Interviewer: The target is butyrophilin-like protein 1 from Cricetulus griseus: MHIRWYRARLTPAVLVFHDGQEQGDVQMPEYRGRTRLVRDAIATGDVTLQIQQVQASDDGLYHCQVTHGFTSQEAVIELCVKGM

The starting design is an antibody Fv: VH: QVQLKQSGAELVRPGASVKLSCKASGYTFTSHLLNWLKKRPGQGLEWIARIEPKIDFVYYNENFKDKATLTAEKSSSNVYMQLSSLTSEDSAVYFCARETVVDEDDGPDQLDVWGTGTTVTVSS VL: DIVMTQSQKFMSTSGGDRVSITCKTSQNIYNYLAWFQQKPGQSPKLLIYSASNRNTGVSDRFTGSGSGTEFIFTISYAQSEDLADYFCHQNFLSPLTFGAGTKLELK

This is the structural model for those sequences.
Amino acid sequence: MHIRWYRARLTPAVLVFHDGQEQGDVQMPEYRGRTRLVRDAIATGDVTLQIQQVQASDDGLYHCQVTHGFTSQEAVIELCVKGM
Amino acid sequence: QVQLKQSGAELVRPGASVKLSCKASGYTFTSHLLNWLKKRPGQGLEWIARIEPKIDFVYYNENFKDKATLTAEKSSSNVYMQLSSLTSEDSAVYFCARETVVDEDDGPDQLDVWGTGTTVTVSS
Amino acid sequence: DIVMTQSQKFMSTSGGDRVSITCKTSQNIYNYLAWFQQKPGQSPKLLIYSASNRNTGVSDRFTGSGSGTEFIFTISYAQSEDLADYFCHQNFLSPLTFGAGTKLELK
Repeated sequence: MHIRWYRARLTPAVLVFHDGQEQGDVQMPEYRGRTRLVRDAIATGDVTLQIQQVQASDDGLYHCQVTHGFTSQEAVIELCVKGM
Repeated sequence: QVQLKQSGAELVRPGASVKLSCKASGYTFTSHLLNWLKKRPGQGLEWIARIEPKIDFVYYNENFKDKATLTAEKSSSNVYMQLSSLTSEDSAVYFCARETVVDEDDGPDQLDVWGTGTTVTVSS
Repeated sequence: DIVMTQSQKFMSTSGGDRVSITCKTSQNIYNYLAWFQQKPGQSPKLLIYSASNRNTGVSDRFTGSGSGTEFIFTISYAQSEDLADYFCHQNFLSPLTFGAGTKLELK
């Protein structure tokens, strides 16, 4: 199971989860310590990203790419930050 | 200068496998993603897969998951693509291309650096 | 998969004229669209990225416009070195997809 949350670029990412571990060395510094992958959703097949202490720079599109074996799926979510 | 050097043309029989190479130079190999693409006459380019060498992970197009296997050799800055169970539908020119930051302020990386292509011909 | 449609396979020019190529997408891709030029026996060359931005070294005769699901590539006055295949590309969602191309030919 490989999960990547990213903005415009695949790397550095908002959050990368691979083989049960988060991959901090490919994560954007501005997201370190502020992101969490919801583990209960992983068990049910749903993937949820939590962003703590949302900032104006967090506004915009987020891509979620999930890879299981050779099969990948991707969705895009828009985060709207108030005052934008 | 940033370059992607691809291996030479291949003439192969149906049912065989072939391994194509793409050697990167002029940049830090693990800092960029590399892509493989297929071009047949009269058709648009088809994206096969991309590899992220830093974490040794490959993102496959589902249509190619049973056809193509990408690997990286960091010590030589090579990316390889193996094509298996070849048929005439696999006859094409195959390109490798690097994702490049073309404008630091302007969104996604772009396919700006391309290899010269490798022609694969599957003879009946 | 996001389908990229270039409705014209061929376009003709007598030189010096304005040429426009349309790319339509099967869903909103915002501005995640690029235009490439490819000449026979050569690799694709990136001309326009993010719908309207010219890549370094690309002539200002080439422009891109549009957003969402409809994009236009324009050559303001076509020259003989512009005879090539032109195709659109989206990098919004995997799998990455490409238009089938429009070949610019002499009349």

How does it sit?

Designer: Its heavy-chain CDR-H3 lies along target Ala8 and Arg9, while heavy-chain Leu33 and Arg50 meet Leu10 in the same target loop. Heavy-chain Glu52 forms a salt bridge with target Arg4, and light-chain CDR-L3 rests on strands carrying target His63, Glu74 and Val76. Numbering is sequential along each chain. Every structure and outcome here is computed, not measured.

Interviewer: The first round is heavy-chain R50H/G107S. Arg50 in CDR-H2 touches target Leu10, and the backbone of Gly107 in CDR-H3 hydrogen-bonds to target Arg9. Is the variant predicted to bind worse?

Designer: No, better, so it becomes the parent, the design we build on. Heavy-chain His50 keeps the contact, Ser107 only grazes the target loop, and Ile55 now reaches target His18 and Gln23, though heavy-chain Tyr59 loses its bond to target Arg4. CDR-H2 may settle more favorably, but neither replacement can take sole credit.

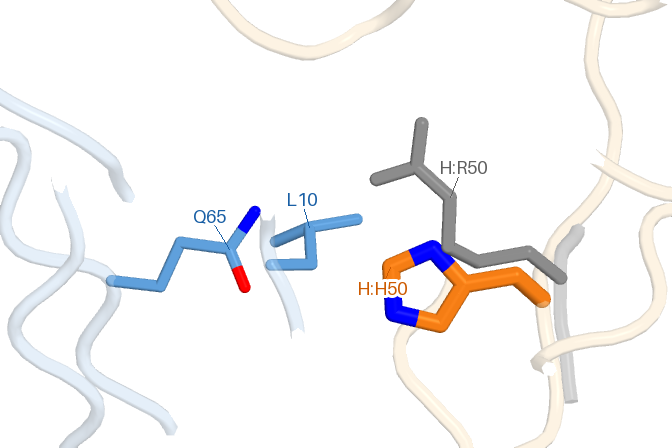
Heavy-chain R50H near target Leu10 and Gln65, with the old side chain gray, the new one orange and target residues blue. Throughout, dashed lines are the polar contacts of just the one model drawn; a bond that most other predictions lack is treated as absent in the text.

Interviewer: Heavy-chain E52N and light-chain Y32D change the partner of target Arg4 and a CDR-L1 ring against target Leu61. Does predicted affinity rise or fall?

Designer: It falls sharply, and no reliable pose emerges. Losing the salt bridge or putting a charge beside a leucine could each be responsible.

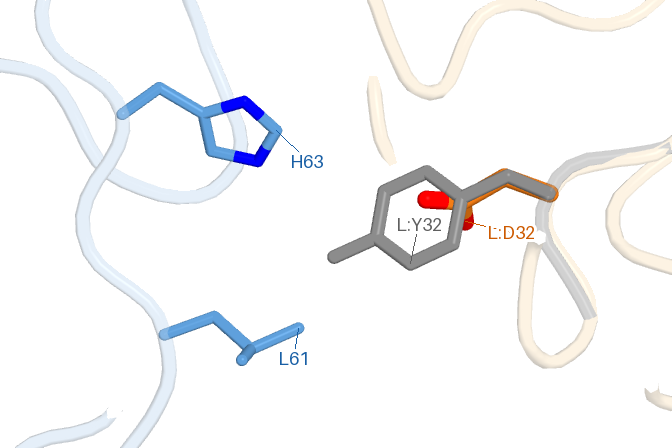
Light-chain Y32D laid onto the parent's pose, near target Leu61 and His63.

Interviewer: Heavy-chain Tyr59 contacts target Gln65, Ser72 and Gln73, while light-chain Phe92 covers target His63 and Val76. Evaluate heavy-chain Y59N with light-chain F92N: better, worse or equivalent?

Designer: A worse predicted binder. The pose shifts, bringing heavy-chain Asn59 to target Leu10 and light-chain Asn92 to the backbone of target Ala8. Small amides probably cannot replace the packing of one or both rings.

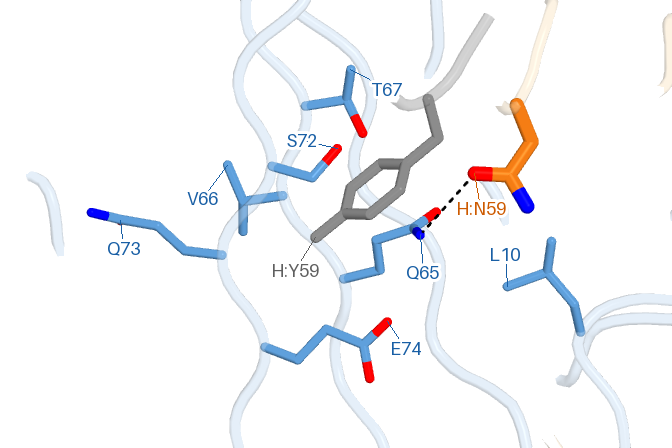
Heavy-chain Y59N with target Leu10, Gln65, Ser72 and Gln73.

Interviewer: Heavy-chain D105E and light-chain P95K alter CDR3 positions with no lasting target contact. What is the predicted effect?

Designer: Positive, and both carry forward. Heavy-chain Glu105 brushes target Arg9, and light-chain Lys95 brushes target Glu74. Complementary charges may help, though such faint contacts explain little. Packing against target Leu10 also passes from heavy-chain His50 to light-chain Ser94.

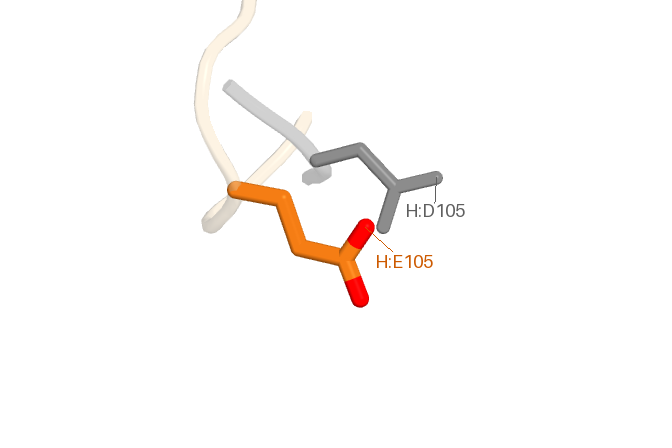
Heavy-chain D105E, with no target residue near enough to draw.

Interviewer: Heavy-chain His50 now only skims target Leu10, and heavy-chain Asp109 forms a salt bridge with target Arg9. Is H50F/D109Y likely to make the binder stickier?

Designer: No, likely less sticky. Heavy-chain Phe50 presses on target Leu10, while heavy-chain Tyr109 lies against target Arg9 and bonds to the backbone of target Thr11. The added bulk or the lost charge may outweigh those contacts.

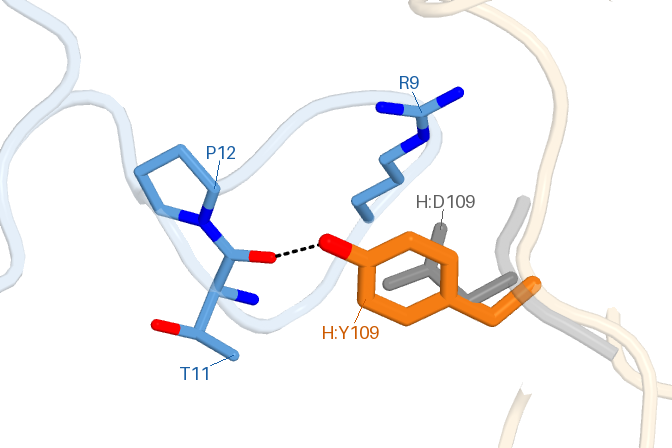
Heavy-chain D109Y beside target Arg9, Thr11 and Pro12.

Interviewer: Heavy-chain D109T changes that same aspartate, and light-chain Y30P replaces a ring resting on target Leu61. Would they strengthen the grip?

Designer: Yes, the modelled grip strengthens, making this the parent. Heavy-chain Thr109 still lies against target Arg9, while light-chain Pro30 makes no persistent contact. The salt bridge is therefore dispensable here. A compact side chain may suit that spot, but the contacts don't explain the gain.

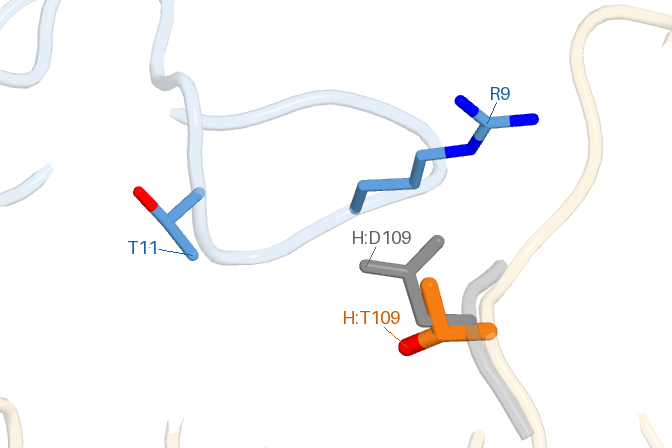
Heavy-chain D109T beside target Arg9 and Thr11.

Interviewer: Take heavy-chain H50R with light-chain N91Y/K95N. The histidine grazes target Leu10, the asparagine has no stable contact, and the lysine grazes target Glu74. Is predicted binding worse?

Designer: Yes, far worse. Heavy-chain Arg50 packs against target Leu10, light-chain Tyr91 finds no partner, and light-chain Asn95 stays marginal. Around target Arg9, heavy-chain Val102 gains a backbone bond, but heavy-chain Ser107 loses one it makes in the parent and Val101 loses its packing. An indirect disturbance of CDR-H3 is plausible, as is a cost from removing the lysine's charge.

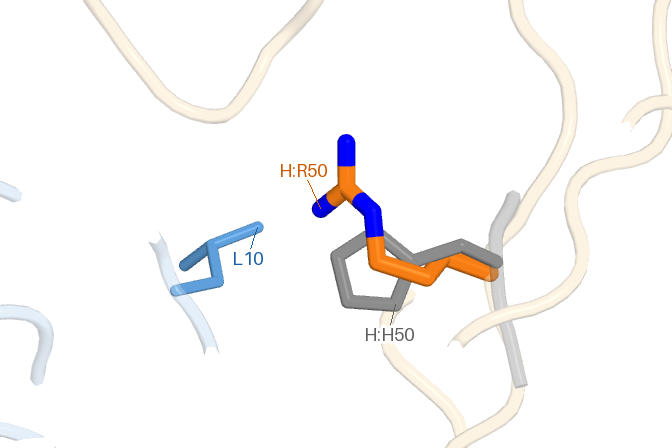
Heavy-chain H50R beside target Leu10.

Interviewer: Heavy-chain Phe57 sits on target His2 and His18, and heavy-chain Thr109 on target Arg9. Does F57L/T109W gain or lose affinity?

Designer: It loses a great deal of predicted affinity. Heavy-chain Leu57 keeps both histidine contacts and Trp109 adds target Thr11, so the contacts alone don't account for it. Leucine may match histidine rings less well than phenylalanine, or tryptophan may crowd the loop.

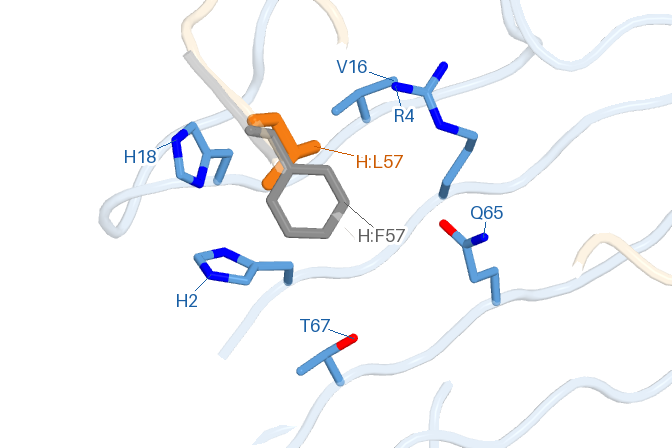
Heavy-chain F57L among target His2, Arg4, His18 and Thr67.

Interviewer: Heavy-chain Leu33 in CDR-H1 touches target Leu10 and Thr11, while heavy-chain Glu105 just reaches target Arg9. How does L33Y/E105L rate: better, worse or equivalent?

Designer: Worse, by prediction. Heavy-chain Tyr33 retains the packing and adds a hydrogen bond to target Arg4, while heavy-chain Leu105 has no steady partner. The new bond apparently cannot offset a larger ring, a lost negative charge, or both.

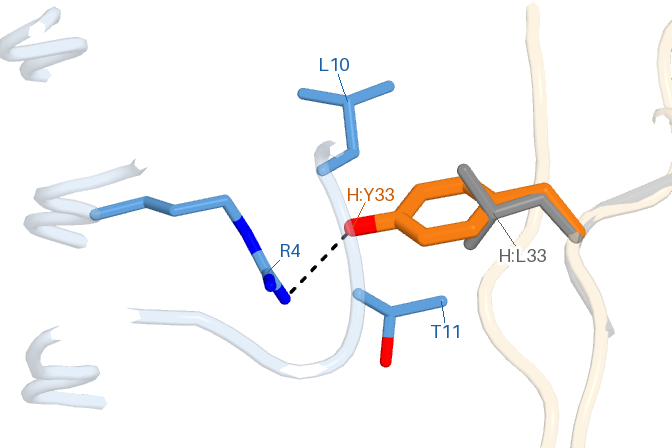
Heavy-chain L33Y with target Arg4, Leu10 and Thr11.

Interviewer: Heavy-chain L33Y/T109W combines replacements at residues that together touch target Arg9, Leu10 and Thr11. What is the expected effect, in brief?

Designer: Strongly negative. Both rings keep the old contacts, and the tryptophan joins the tyrosine on target Thr11, while heavy-chain Lys54 leaves target Asp25. I suspect this loop accommodates large rings poorly, though neither replacement is seen alone.

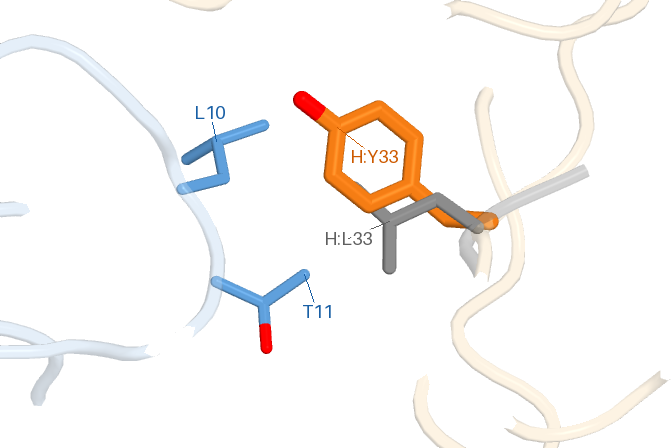
Heavy-chain L33Y with target Leu10 and Thr11.

Interviewer: Light-chain Ser94 hydrogen-bonds to target Tyr6, Gln65 and Glu74 and touches target Leu10. Is light-chain S94L, with heavy-chain E105R at the fringe of target Arg9, likely to be stickier?

Designer: No, likely far less sticky. Light-chain Leu94 packs against all four partners, but of its hydrogen bonds only the backbone one to target Glu74 survives. The serine hydroxyl probably matters in this polar spot. Heavy-chain Arg105 also brushes target Arg9, where like charges may repel.

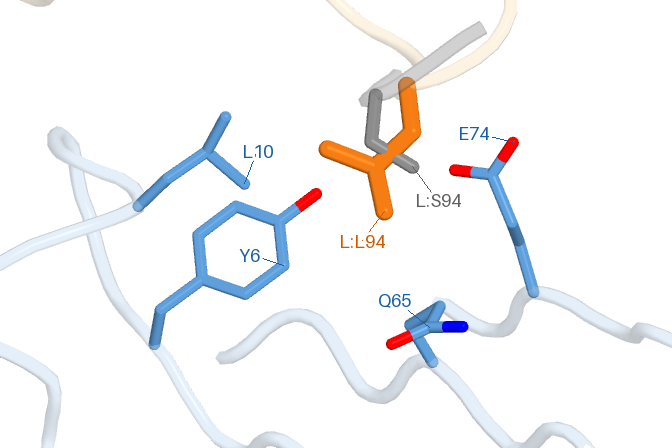
Light-chain S94L among target Tyr6, Leu10, Gln65 and Glu74.

Interviewer: Heavy-chain Ser107 bonds through its backbone to target Arg9. Light-chain Phe92 covers target Leu61, His63 and Val76, and light-chain Leu93 touches target Glu74. Would heavy-chain S107A with light-chain F92Y/L93N tighten the grip?

Designer: No, the predicted grip weakens. Heavy-chain Ala107 keeps its bond, but light-chain Tyr92 retains only packing against target His63, and light-chain Asn93 hardly reaches the target. Reduced nonpolar packing by CDR-L3 seems the likeliest cause, although heavy-chain Val101 also leaves target Arg9.

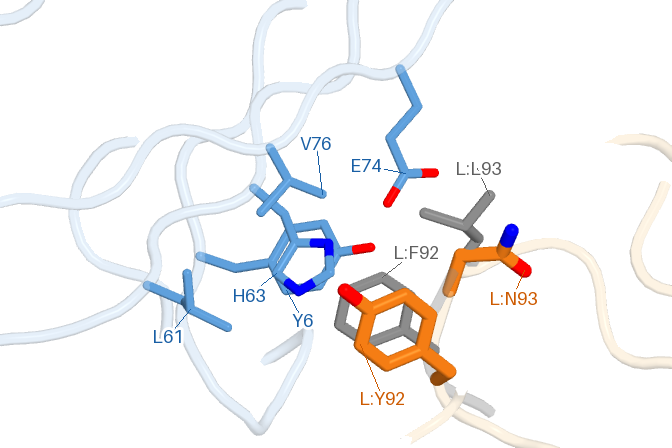
Light-chain F92Y/L93N with target Tyr6, Leu61, His63, Glu74 and Val76.

Interviewer: Heavy-chain Pro108 rests on target Ala8, and light-chain Asn91 has no regular partner. Is heavy-chain P108S with light-chain N91Y predicted to be worse than the parent?

Designer: Yes, it is worse. Neither new residue holds a target contact, and heavy-chain Val101 loses target Arg9. Proline may brace CDR-H3, or the tyrosine may disturb it, since that same contact disappears in both rounds involving light-chain N91Y.

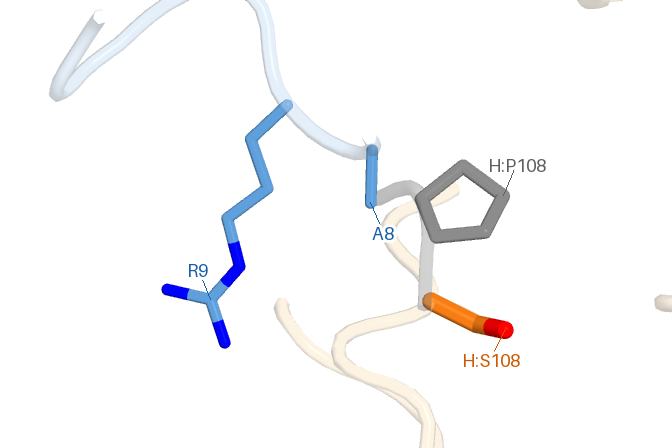
Heavy-chain P108S near target Ala8 and Arg9.

Interviewer: Heavy-chain Glu52 pairs with target Arg4 and bonds to target Thr11, while light-chain Leu93 leans on target Glu74. Do heavy-chain E52Q and light-chain L93Y gain or lose affinity?

Designer: Predicted affinity drops steeply. Heavy-chain Gln52 keeps just a hydrogen bond to target Arg4, its neighbors Lys54 and Ile55 lose contacts, and light-chain Tyr93 merely grazes target Tyr6 and His63. Glutamine preserves shape but removes charge, which points to the salt bridge, though the tyrosine may contribute.

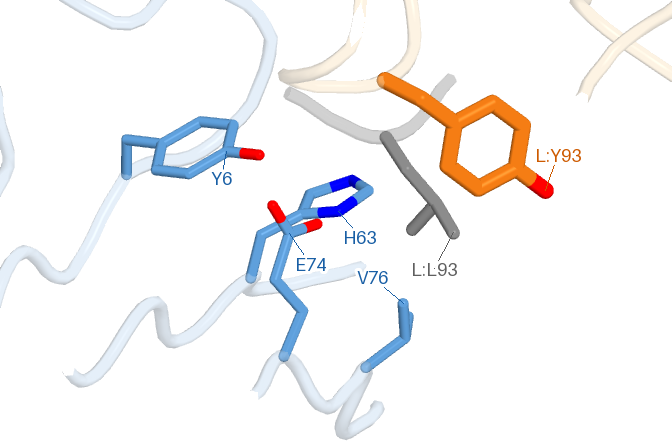
Light-chain L93Y near target Tyr6, His63, Glu74 and Val76.

Interviewer: Heavy-chain F57H changes the ring on target His2 and His18, and light-chain S94M changes the serine bonded to target Tyr6, Gln65 and Glu74. Better, worse or equivalent?

Designer: A far worse predicted binder, with a pose too uncertain to read contacts from. Methionine cannot supply the hydroxyl's bonds, and histidine is more polar than phenylalanine, so either could hurt.

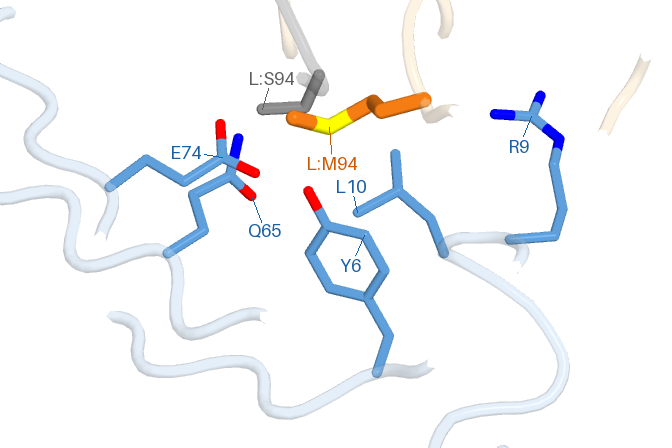
Light-chain S94M with target Tyr6, Leu10, Gln65 and Glu74.

Interviewer: Heavy-chain His50 skims target Leu10, heavy-chain Tyr59 lies on target Gln65 and Ser72, and light-chain Pro30 lacks a stable contact. What is the computed effect of heavy-chain H50R/Y59S with light-chain P30Y?

Designer: Positive, and this becomes the parent. Two starting residues return, with heavy-chain Arg50 packing against target Leu10 and light-chain Tyr30 against target Leu61. Heavy-chain Ser59 only brushes target Gln65. The restored packing may explain the gain. Since the tyrosine it replaces is expendable here, light-chain F92N looks the likelier culprit in the earlier round with heavy-chain Y59N.

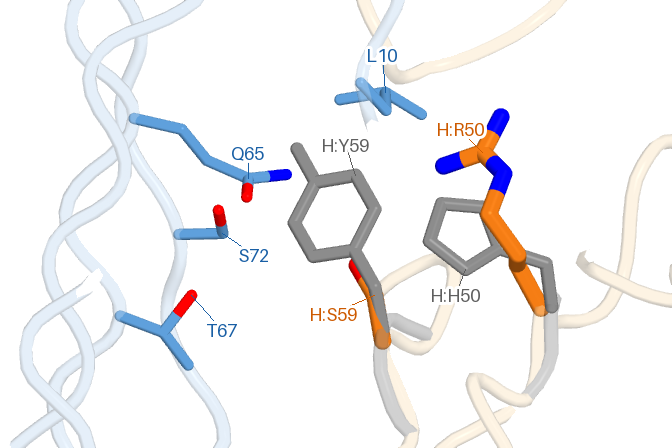
Heavy-chain H50R/Y59S with target Leu10, Gln65, Thr67 and Ser72.

Interviewer: Heavy-chain Phe57 now covers target His2, His18 and Thr67, and light-chain Tyr32 grazes target Ala8. Are heavy-chain F57Q and light-chain Y32Q likely to add stickiness?

Designer: No, the variant is predicted to be much less sticky. Heavy-chain Gln57 touches target His2 and bonds to target His18, but heavy-chain Ile55 lets go of the latter, and light-chain Gln32 has no lasting contact. As with leucine and histidine at heavy-chain position 57, this suggests a preference for the phenyl ring, though each comes with another replacement.

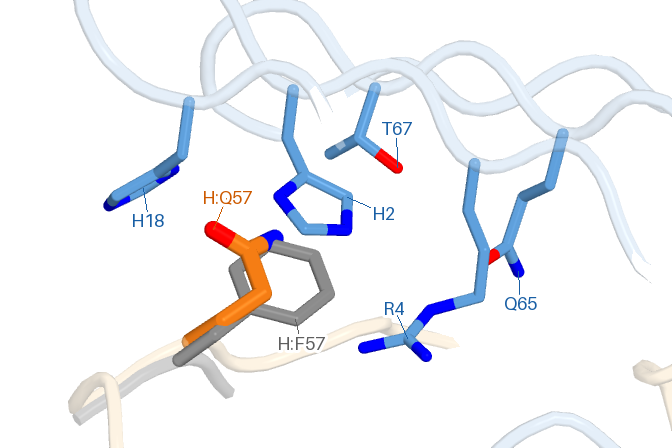
Heavy-chain F57Q among target His2, His18 and Thr67.

Interviewer: Heavy-chain E52N/V101Y and light-chain L93H replace the partners of target Arg4, Arg9 and Glu74, respectively. Would they strengthen the grip?

Designer: No, the modelled grip weakens greatly, and there is no dependable pose. Every variant that neutralizes heavy-chain Glu52 fares badly, so I suspect the lost salt bridge, without excluding the other replacements.

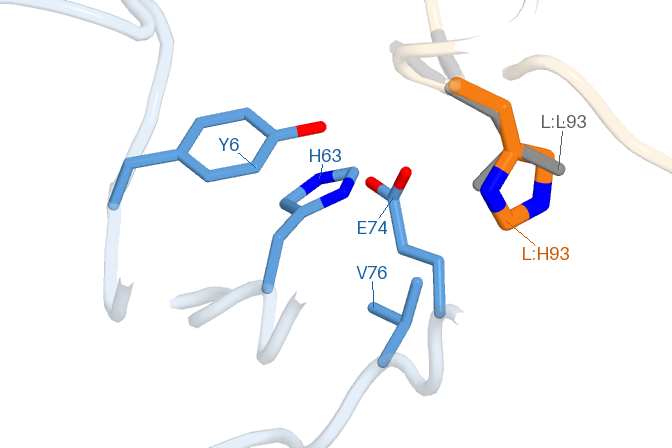
Light-chain L93H laid onto the parent's pose, near target Tyr6, His63, Glu74 and Val76.

Interviewer: Which design is best overall?

Designer: The one carrying heavy-chain Y59S/D105E/G107S/D109T and light-chain P95K. It is predicted to bind far better than the start, with a confidently modelled interface. Its sequence is: VH: QVQLKQSGAELVRPGASVKLSCKASGYTFTSHLLNWLKKRPGQGLEWIARIEPKIDFVSYNENFKDKATLTAEKSSSNVYMQLSSLTSEDSAVYFCARETVVDEEDSPTQLDVWGTGTTVTVSS VL: DIVMTQSQKFMSTSGGDRVSITCKTSQNIYNYLAWFQQKPGQSPKLLIYSASNRNTGVSDRFTGSGSGTEFIFTISYAQSEDLADYFCHQNFLSKLTFGAGTKLELK

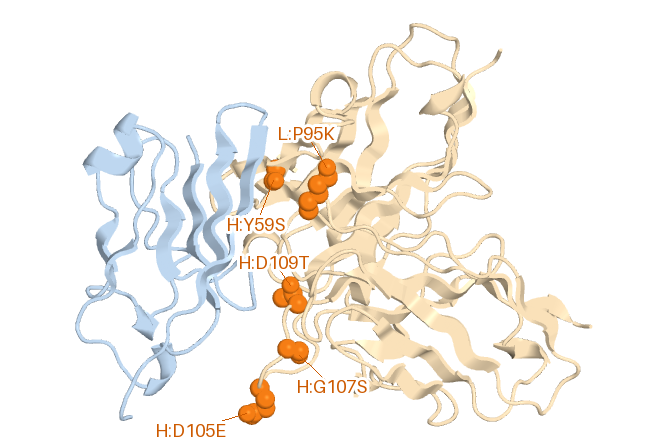
The final complex, with the target pale blue, the binder pale orange and side chains that differ from the start as orange spheres.

Interviewer: What does this target want from a binder?

Designer: Because replacements come in groups, single-position preferences are inferences. In the heavy chain, the predictions favor a negative Glu52 facing target Arg4, an aromatic Phe57 over target His2, His18 and Thr67, and Leu33 and Arg50 against target Leu10. They favor a CDR-H3 that holds target Ala8 and Arg9 through backbone bonds and compact residues, namely heavy-chain Val101, Pro108 and Thr109. Heavy-chain position 59 can be small.

In the light chain, they favor Tyr30 and Phe92 on the patch formed by target Leu61, His63 and Val76, a nonpolar light-chain Leu93, and the small hydroxyl of light-chain Ser94 bonding to target Gln65 and Glu74.

They argue against neutralizing heavy-chain Glu52, replacing either interface phenylalanine, enlarging light-chain Ser94, or putting large rings at heavy-chain positions 33 and 109 or light-chain positions 91 and 93. Extra contacts alone do not ensure better predicted binding.